# A minibinder for 6-carboxy-5,6,7,8-tetrahydropterin synthase

A glycine sits between two histidines on a strand of our target, and having no side chain, it leaves room for a neighbor to come close. The target is 6-carboxy-5,6,7,8-tetrahydropterin synthase from Candidatus Thioglobus sp., and the binder is a helical protein of 92 residues. Every structure and outcome here was computed, and none was measured.

Target sequence: MFVLKIVTDFASAHSLRDYPGDCARLHGHNWTVEMLVESEVLNDVGIAIDFREIKKQTKAVAKRLDHQYLNDIAPFDKLNPTAENIAKYFYEEVGQLINNQDVRVREVIIWETSRASVSYSQGKS

Starting binder: GEEEEEEEELEEEFKQLMVIVEVFYYEILERETDKEKYRRLYKEVYSRMSKREAARDYGSEFLEKFNEILEEYVKNGQKDPDKFFNDLLDLL

Predicted structure:
Amino acid sequence: MFVLKIVTDFASAHSLRDYPGDCARLHGHNWTVEMLVESEVLNDVGIAIDFREIKKQTKAVAKRLDHQYLNDIAPFDKLNPTAENIAKYFYEEVGQLINNQDVRVREVIIWETSRASVSYSQGKS
Amino acid sequence: GEEEEEEEELEEEFKQLMVIVEVFYYEILERETDKEKYRRLYKEVYSRMSKREAARDYGSEFLEKFNEILEEYVKNGQKDPDKFFNDLLDLL
Repeated sequence: MFVLKIVTDFASAHSLRDYPGDCARLHGHNWTVEMLVESEVLNDVGIAIDFREIKKQTKAVAKRLDHQYLNDIAPFDKLNPTAENIAKYFYEEVGQLINNQDVRVREVIIWETSRASVSYSQGKS
Repeated sequence: GEEEEEEEELEEEFKQLMVIVEVFYYEILERETDKEKYRRLYKEVYSRMSKREAARDYGSEFLEKFNEILEEYVKNGQKDPDKFFNDLLDLL
């Protein structure tokens, strides 16, 4: 099993709906996205998937959120823009772009600060 | 202690507000046609924020006023970037 990892970032503002105390307050974060992709298969030159392809698709998803007030953009106009929901969003959206019979998104790690992160994964065994 | 924890909370809050200003600036710059005006406004705002950060010149009352400017901007649908920048400059 090969696991490839790329790291990218984006910045956003958000508010958490129905959060006790400060639910109306804005928060700003420079988010770090770690995208982990797995494969058991190498091509003829010994590559599972090009790092540039993972980076391209992860950055494309990040661009949708970058320098935005997340509460005004889908799906976060209805779903609270929590670190957990953002991690799941990247997992699902990048998976739709790169998953195939040989290659799949394994895990997304979202750092809200340099010291706090959320990991999302599915079907890990 | 308690005083050191309060200072850490204020510092973290100020840094979050600085990130929000940057987020709004880049969004404004992307959609507005008079880009040079907003580059000059942000350059001055950024300079003042950086000076306050280095001097630790931010108390809870200042941070509340800072947050109010940012919240008003989003509450009004991000429709008045000139007021947003002018209010920031008046505060900073």

That glycine is the target's G28. At the start, the binder's first helix laid V19 against G28 and H29, I20 against A13 and the stretch from L26 to G28, and V23 against A11, S12, H67 and Q68. Its third helix reached the target's R25, L26 and Y69. Each variant was made from the running best and compared with it, and every replacement was in the binder.

## The loop from H67 to Y69

We began with Y26E and G59S. The binder's Y26 had rested on the target's H67, while G59, in a loop, had no lasting contact. Predicted affinity fell. The glutamate still met H67, but the binder's F24 lost the target's A13. Losing the aromatic ring may have mattered, though the two replacements were not separated.

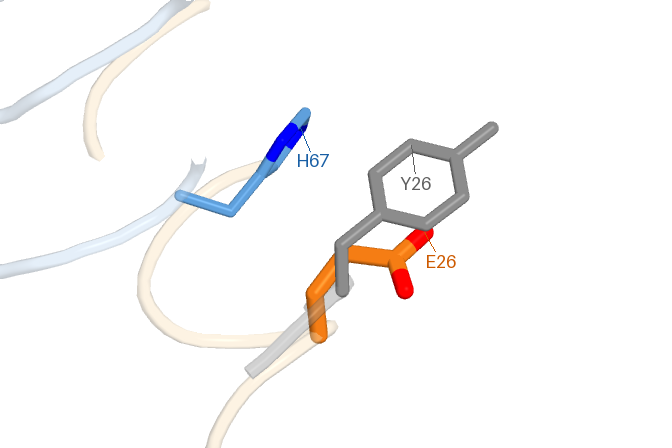
Y26E beside the target's H67, with the old side chain in gray, the new one in orange and target residues in blue. The close-ups each come from a single predicted structure, whose polar contacts are dashed; the text follows the consensus of the predictions, so the two can differ.

E27D shortened a first-helix glutamate that only grazed the target's H67 and Q68. The modelled interaction held steady. Aspartate grazed the same residues, suggesting that neither acid contributed much.

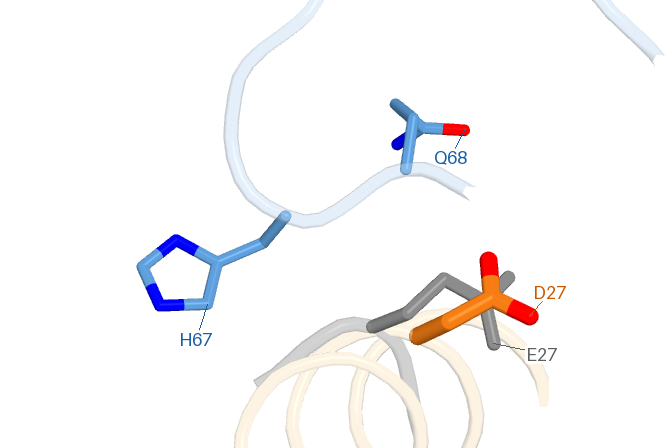
E27D with the target's H67 and Q68.

On the third helix, V74E replaced a valine lying against the target's L26 and Y69. The modelled interaction got weaker. Glutamate kept Y69, lost L26 and came close to the target's D72. Repulsion between the acids is a plausible cause, although contacts also shifted elsewhere.

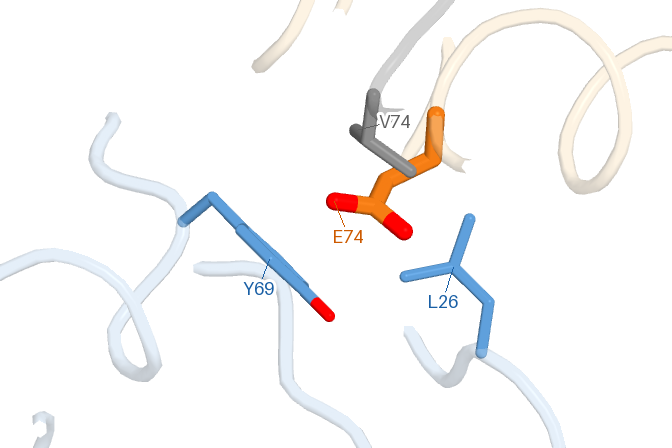
V74E with the target's L26 and Y69.

## Around R25 and L26

L70W and E71K came together on the same helix. L70 had brushed the target's L26, and E71 had brushed A24, R25 and L26. Predicted affinity dropped. Tryptophan now packed against L26, but lysine brought a positive charge up against R25. That repulsion may have outweighed the added packing.

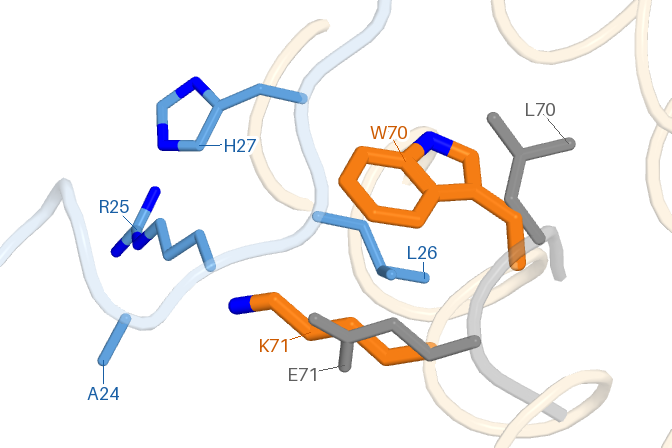
E71K and L70W with the target's A24, R25, L26 and H27.

The next variant combined E13K, on the first helix, with Q78I, in a loop. E13 had slight contact with the target's R25, and Q78 with Y69 and D72. Predicted affinity stayed about level. Lysine skimmed L26 and H27 instead, and isoleucine made no stable contact, so both positions seemed peripheral.

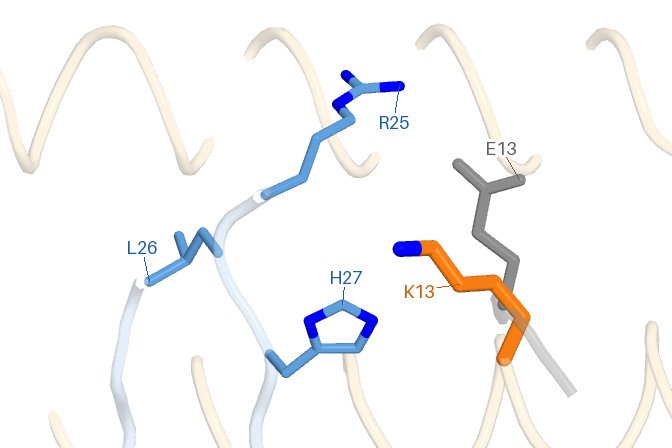
E13K with the target's R25, L26 and H27.

## The strands and their rim

V19N and V23K replaced the valine over the target's G28 and H29 and the valine against A11, S12, H67 and Q68. Predicted affinity fell sharply. The binder could no longer be placed with confidence, so there were no contacts to interpret. Polar groups pay to shed water in a close-packed interface, which could explain this, but we cannot divide the blame.

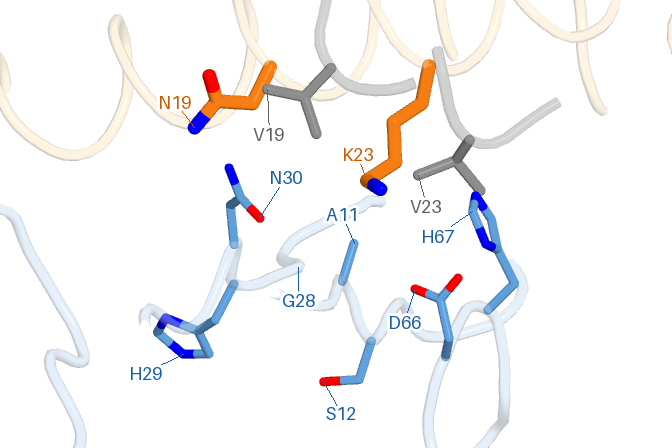
V23K and V19N with target residues including A11, S12, G28, H29 and H67.

With L70F we returned to the leucine at the fringe of the target's L26. The modelled interaction was essentially unchanged. Phenylalanine hardly reached L26 either, so its extra bulk apparently went unused.

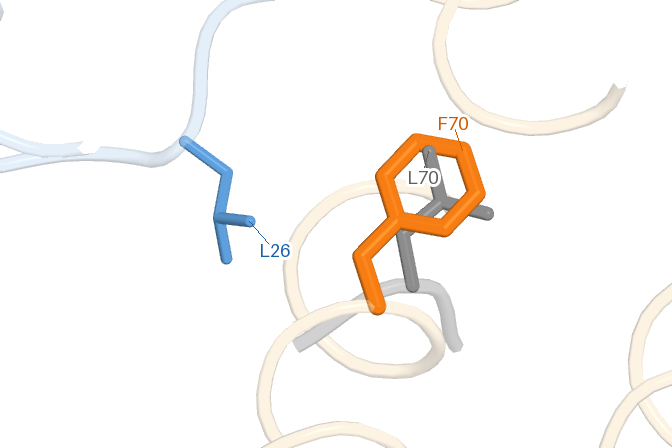
L70F with the target's L26.

Then came Q16E and N67Q. The binder's Q16 had lightly touched the target's H27, G28 and H29, and its N67 had lightly touched R25 and L26. Predicted affinity rose greatly, and this variant became the running best. E16 settled against H27, while Q67 lay along R25 and hydrogen-bonded to the backbone of L26. Glutamine's extra carbon probably brought its amide within reach, and an acid may suit the neighboring histidine. Either replacement, or both, could account for the gain.

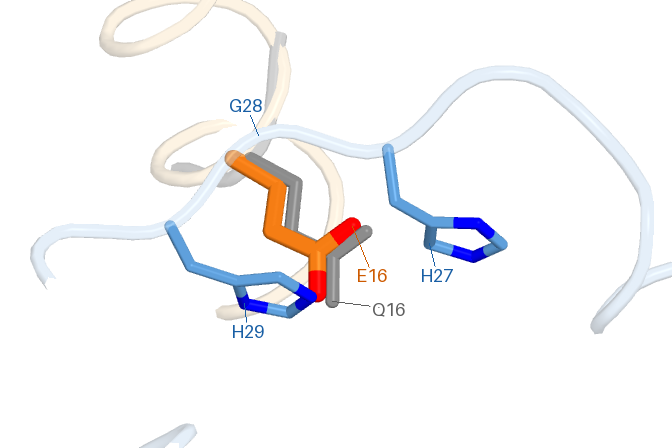
Q16E with the target's H27, G28 and H29.

## The edge at D72

In this running best, the binder's Q78 hydrogen-bonded to the target's D72, and the next replacement was Q78E. Predicted affinity barely moved. Glutamate let go of the target, while the binder's K79 formed a salt bridge with D72, perhaps compensating.

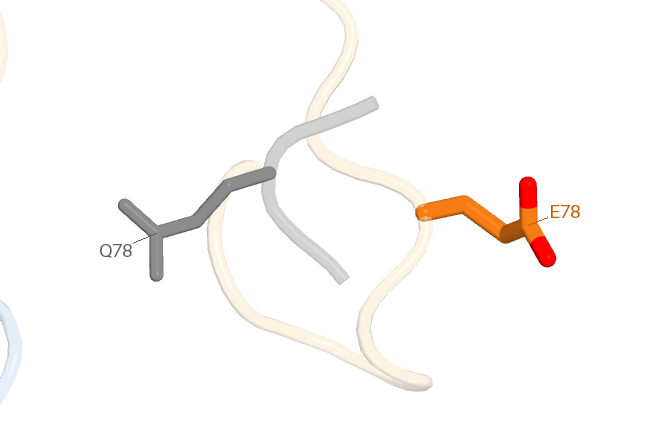
Q78E, with the old binder laid onto the new pose and no target residue near enough to draw.

## From A13 to H29

E16Y and I20L changed the glutamate on the target's H27 and the isoleucine spanning A13, L26, H27 and G28. The modelled interaction weakened. Tyrosine reached both H27 and H29, and leucine kept isoleucine's partners, though the binder's Q78 lost its bond to D72. The contacts offer no clear explanation; the missing acid or the altered branching might have mattered.

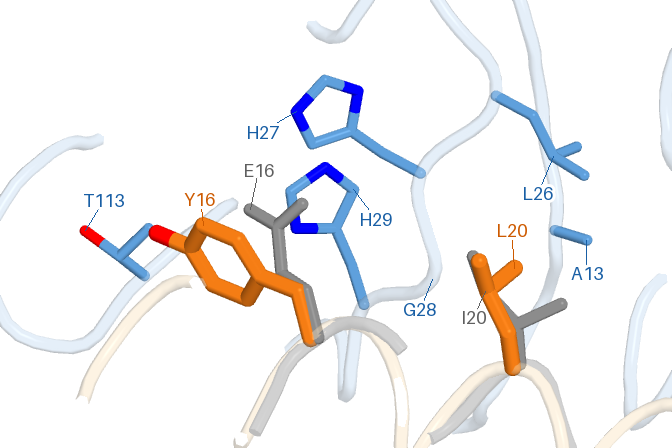
I20L and E16Y with target residues including A13, L26, H27, G28 and H29.

F24Y added a hydroxyl to the ring that sat against the target's A13 and L26. There was no real change in predicted affinity. Tyrosine made only glancing contact with both, suggesting that tight packing here was dispensable.

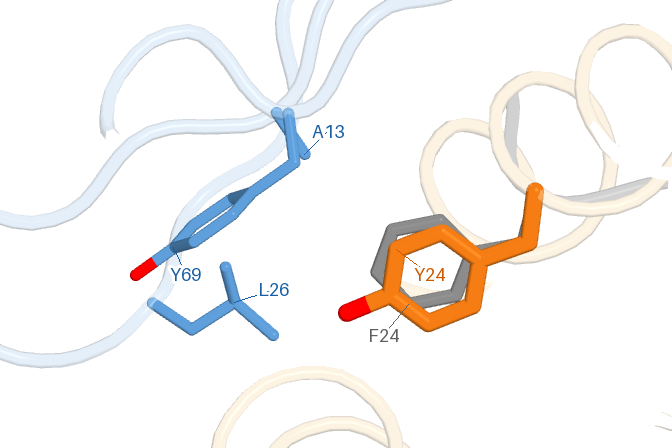
F24Y with the target's A13, L26 and Y69.

V19S altered only the valine covering the target's G28 and H29. Down went the predicted affinity. Serine lost H29 and scarcely reached G28. It was probably too small and polar to fill the space that the glycine leaves open.

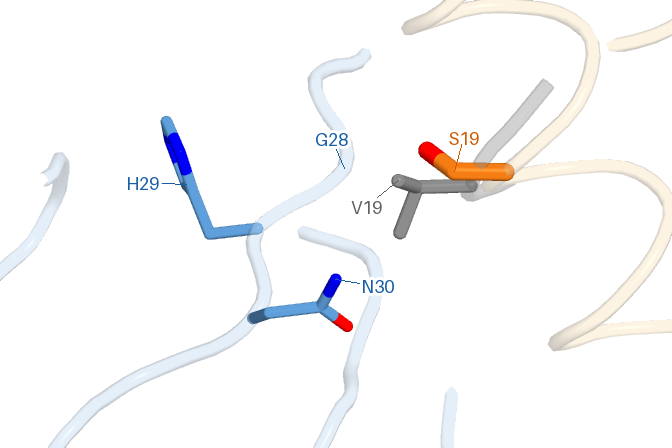
V19S with the target's G28, H29 and N30.

## The loops on either side

Q67R replaced the binder glutamine that lay along the target's R25 and bonded to the L26 backbone. The modelled interaction remained about as strong. Arginine preserved both contacts despite its like charge near R25. Here, reach and a hydrogen-bond donor seemed to count for more than charge.

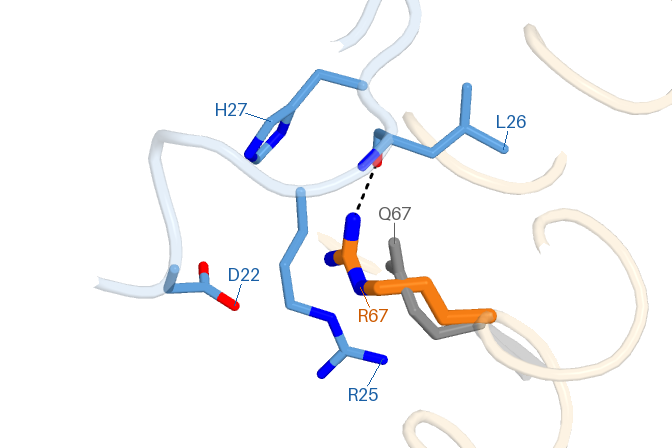
Q67R with the target's D22, R25, L26 and H27.

E22L changed a first-helix glutamate that only just met the target's H67. The modelled interaction got much weaker. Yet leucine packed against H67, so the contacts do not explain the loss. Possibly the histidine needs a polar partner on this side.

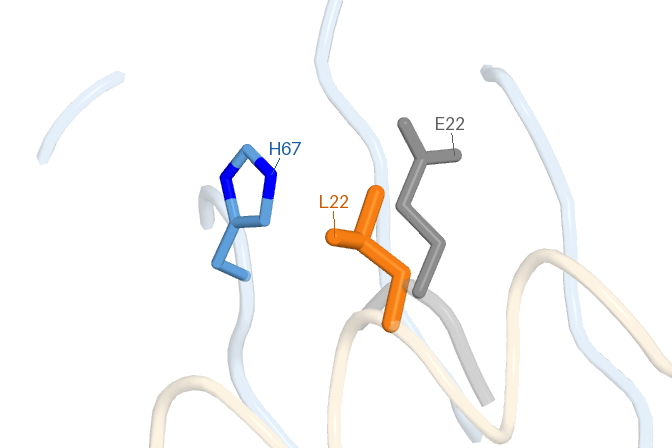
E22L with the target's H67.

E27M revisited the glutamate skirting the target's H67 and Q68. Predicted affinity rose, making this the running best, with Q16E and N67Q retained. Methionine packed against Q68 and Y69, and the binder's E22 now hydrogen-bonded to H67, although F24 lost the target's A13. A flexible, nonpolar chain probably covered surface that neither acid had used.

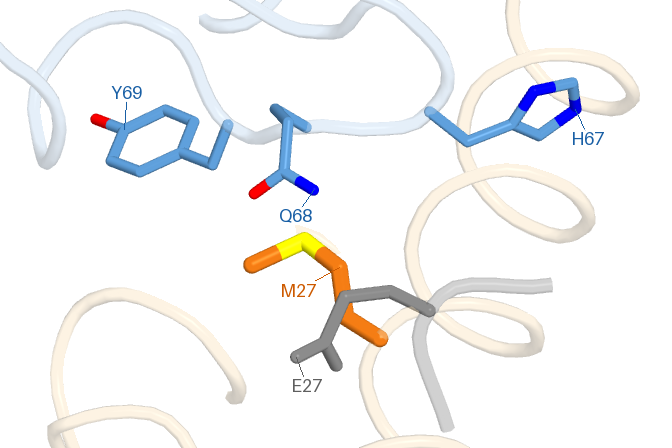
E27M with the target's H67, Q68 and Y69.

## The glycine and its flanking loops

V19A was paired with E71L. V19 had covered the target's G28 and H29, and E71 by now formed a salt bridge with R25 and leaned on L26. Predicted affinity plunged. No reliable binding arrangement emerged. Alanine would fill less space and leucine cannot form a salt bridge, so both may have contributed.

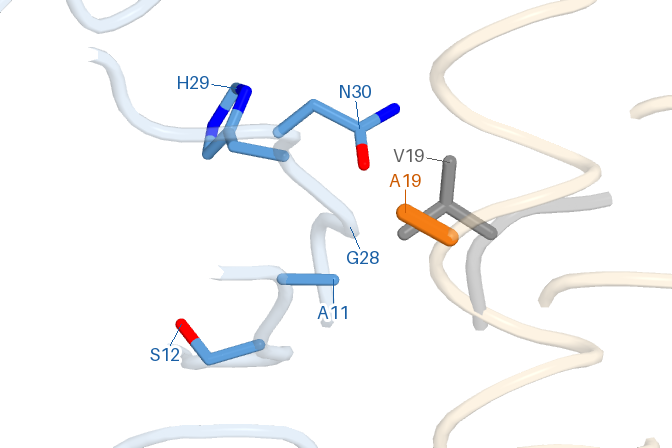
V19A with the target's A11, S12, G28, H29 and N30.

Y26R replaced the binder tyrosine resting on the target's H67. The modelled interaction became far weaker. Arginine kept H67 and hydrogen-bonded to the backbone of D66, but the binder shifted: its I20 left the target's G28, and its V23 left A11 and S12. As with the earlier glutamate, touching H67 was apparently not enough, and the ring may help seat the helix.

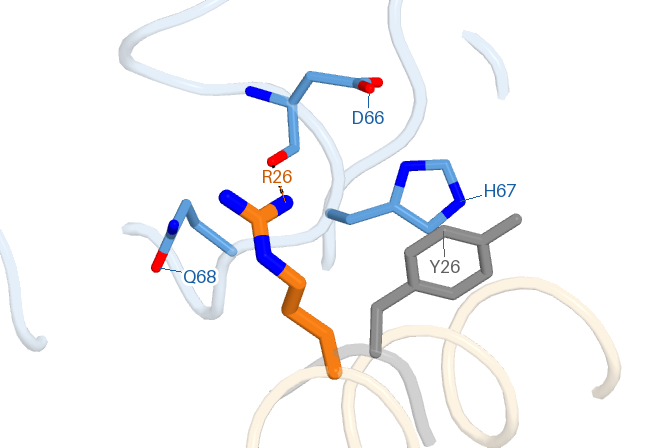
Y26R with the target's D66, H67 and Q68.

## The whole interface

The best design overall carried Q16E, E27M and N67Q. Its interface was modelled with confidence, and its predicted affinity was far above that of the start.

Final binder: GEEEEEEEELEEEFKELMVIVEVFYYMILERETDKEKYRRLYKEVYSRMSKREAARDYGSEFLEKFQEILEEYVKNGQKDPDKFFNDLLDLL

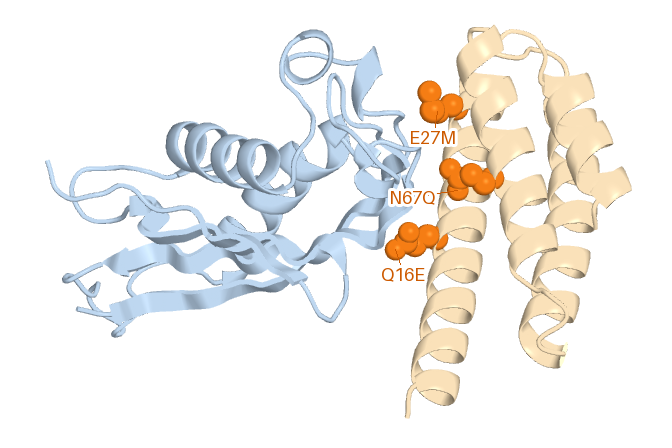
The final complex, with the target in pale blue, the binder in pale orange and side chains that differ from the start as orange spheres.

What did this target want? The predictions favored a compact, nonpolar center, with the binder's V19 over the target's G28 and H29, flanked by I20 and V23. The evidence was most direct for V19, since its neighbors were changed only in pairs. Around the target's H67 to Y69, they favored an aromatic ring at binder position 26, glutamate at 22, methionine at 27 and valine at 74.

Along the target's R25 to H27, they favored a long hydrogen-bond donor at binder position 67 together with glutamate at 16, and, less certainly, the acids E64 and E71 paired with R25. Binder positions 24, 70 and 78 tolerated the single replacements tried.

The predictions argued against shrinking V19 or making it polar, against charge at binder position 26, against leucine at 22, and against an acid at 74 beside the target's D72. An added contact seemed to help only when its chemistry suited the spot and the center stayed seated.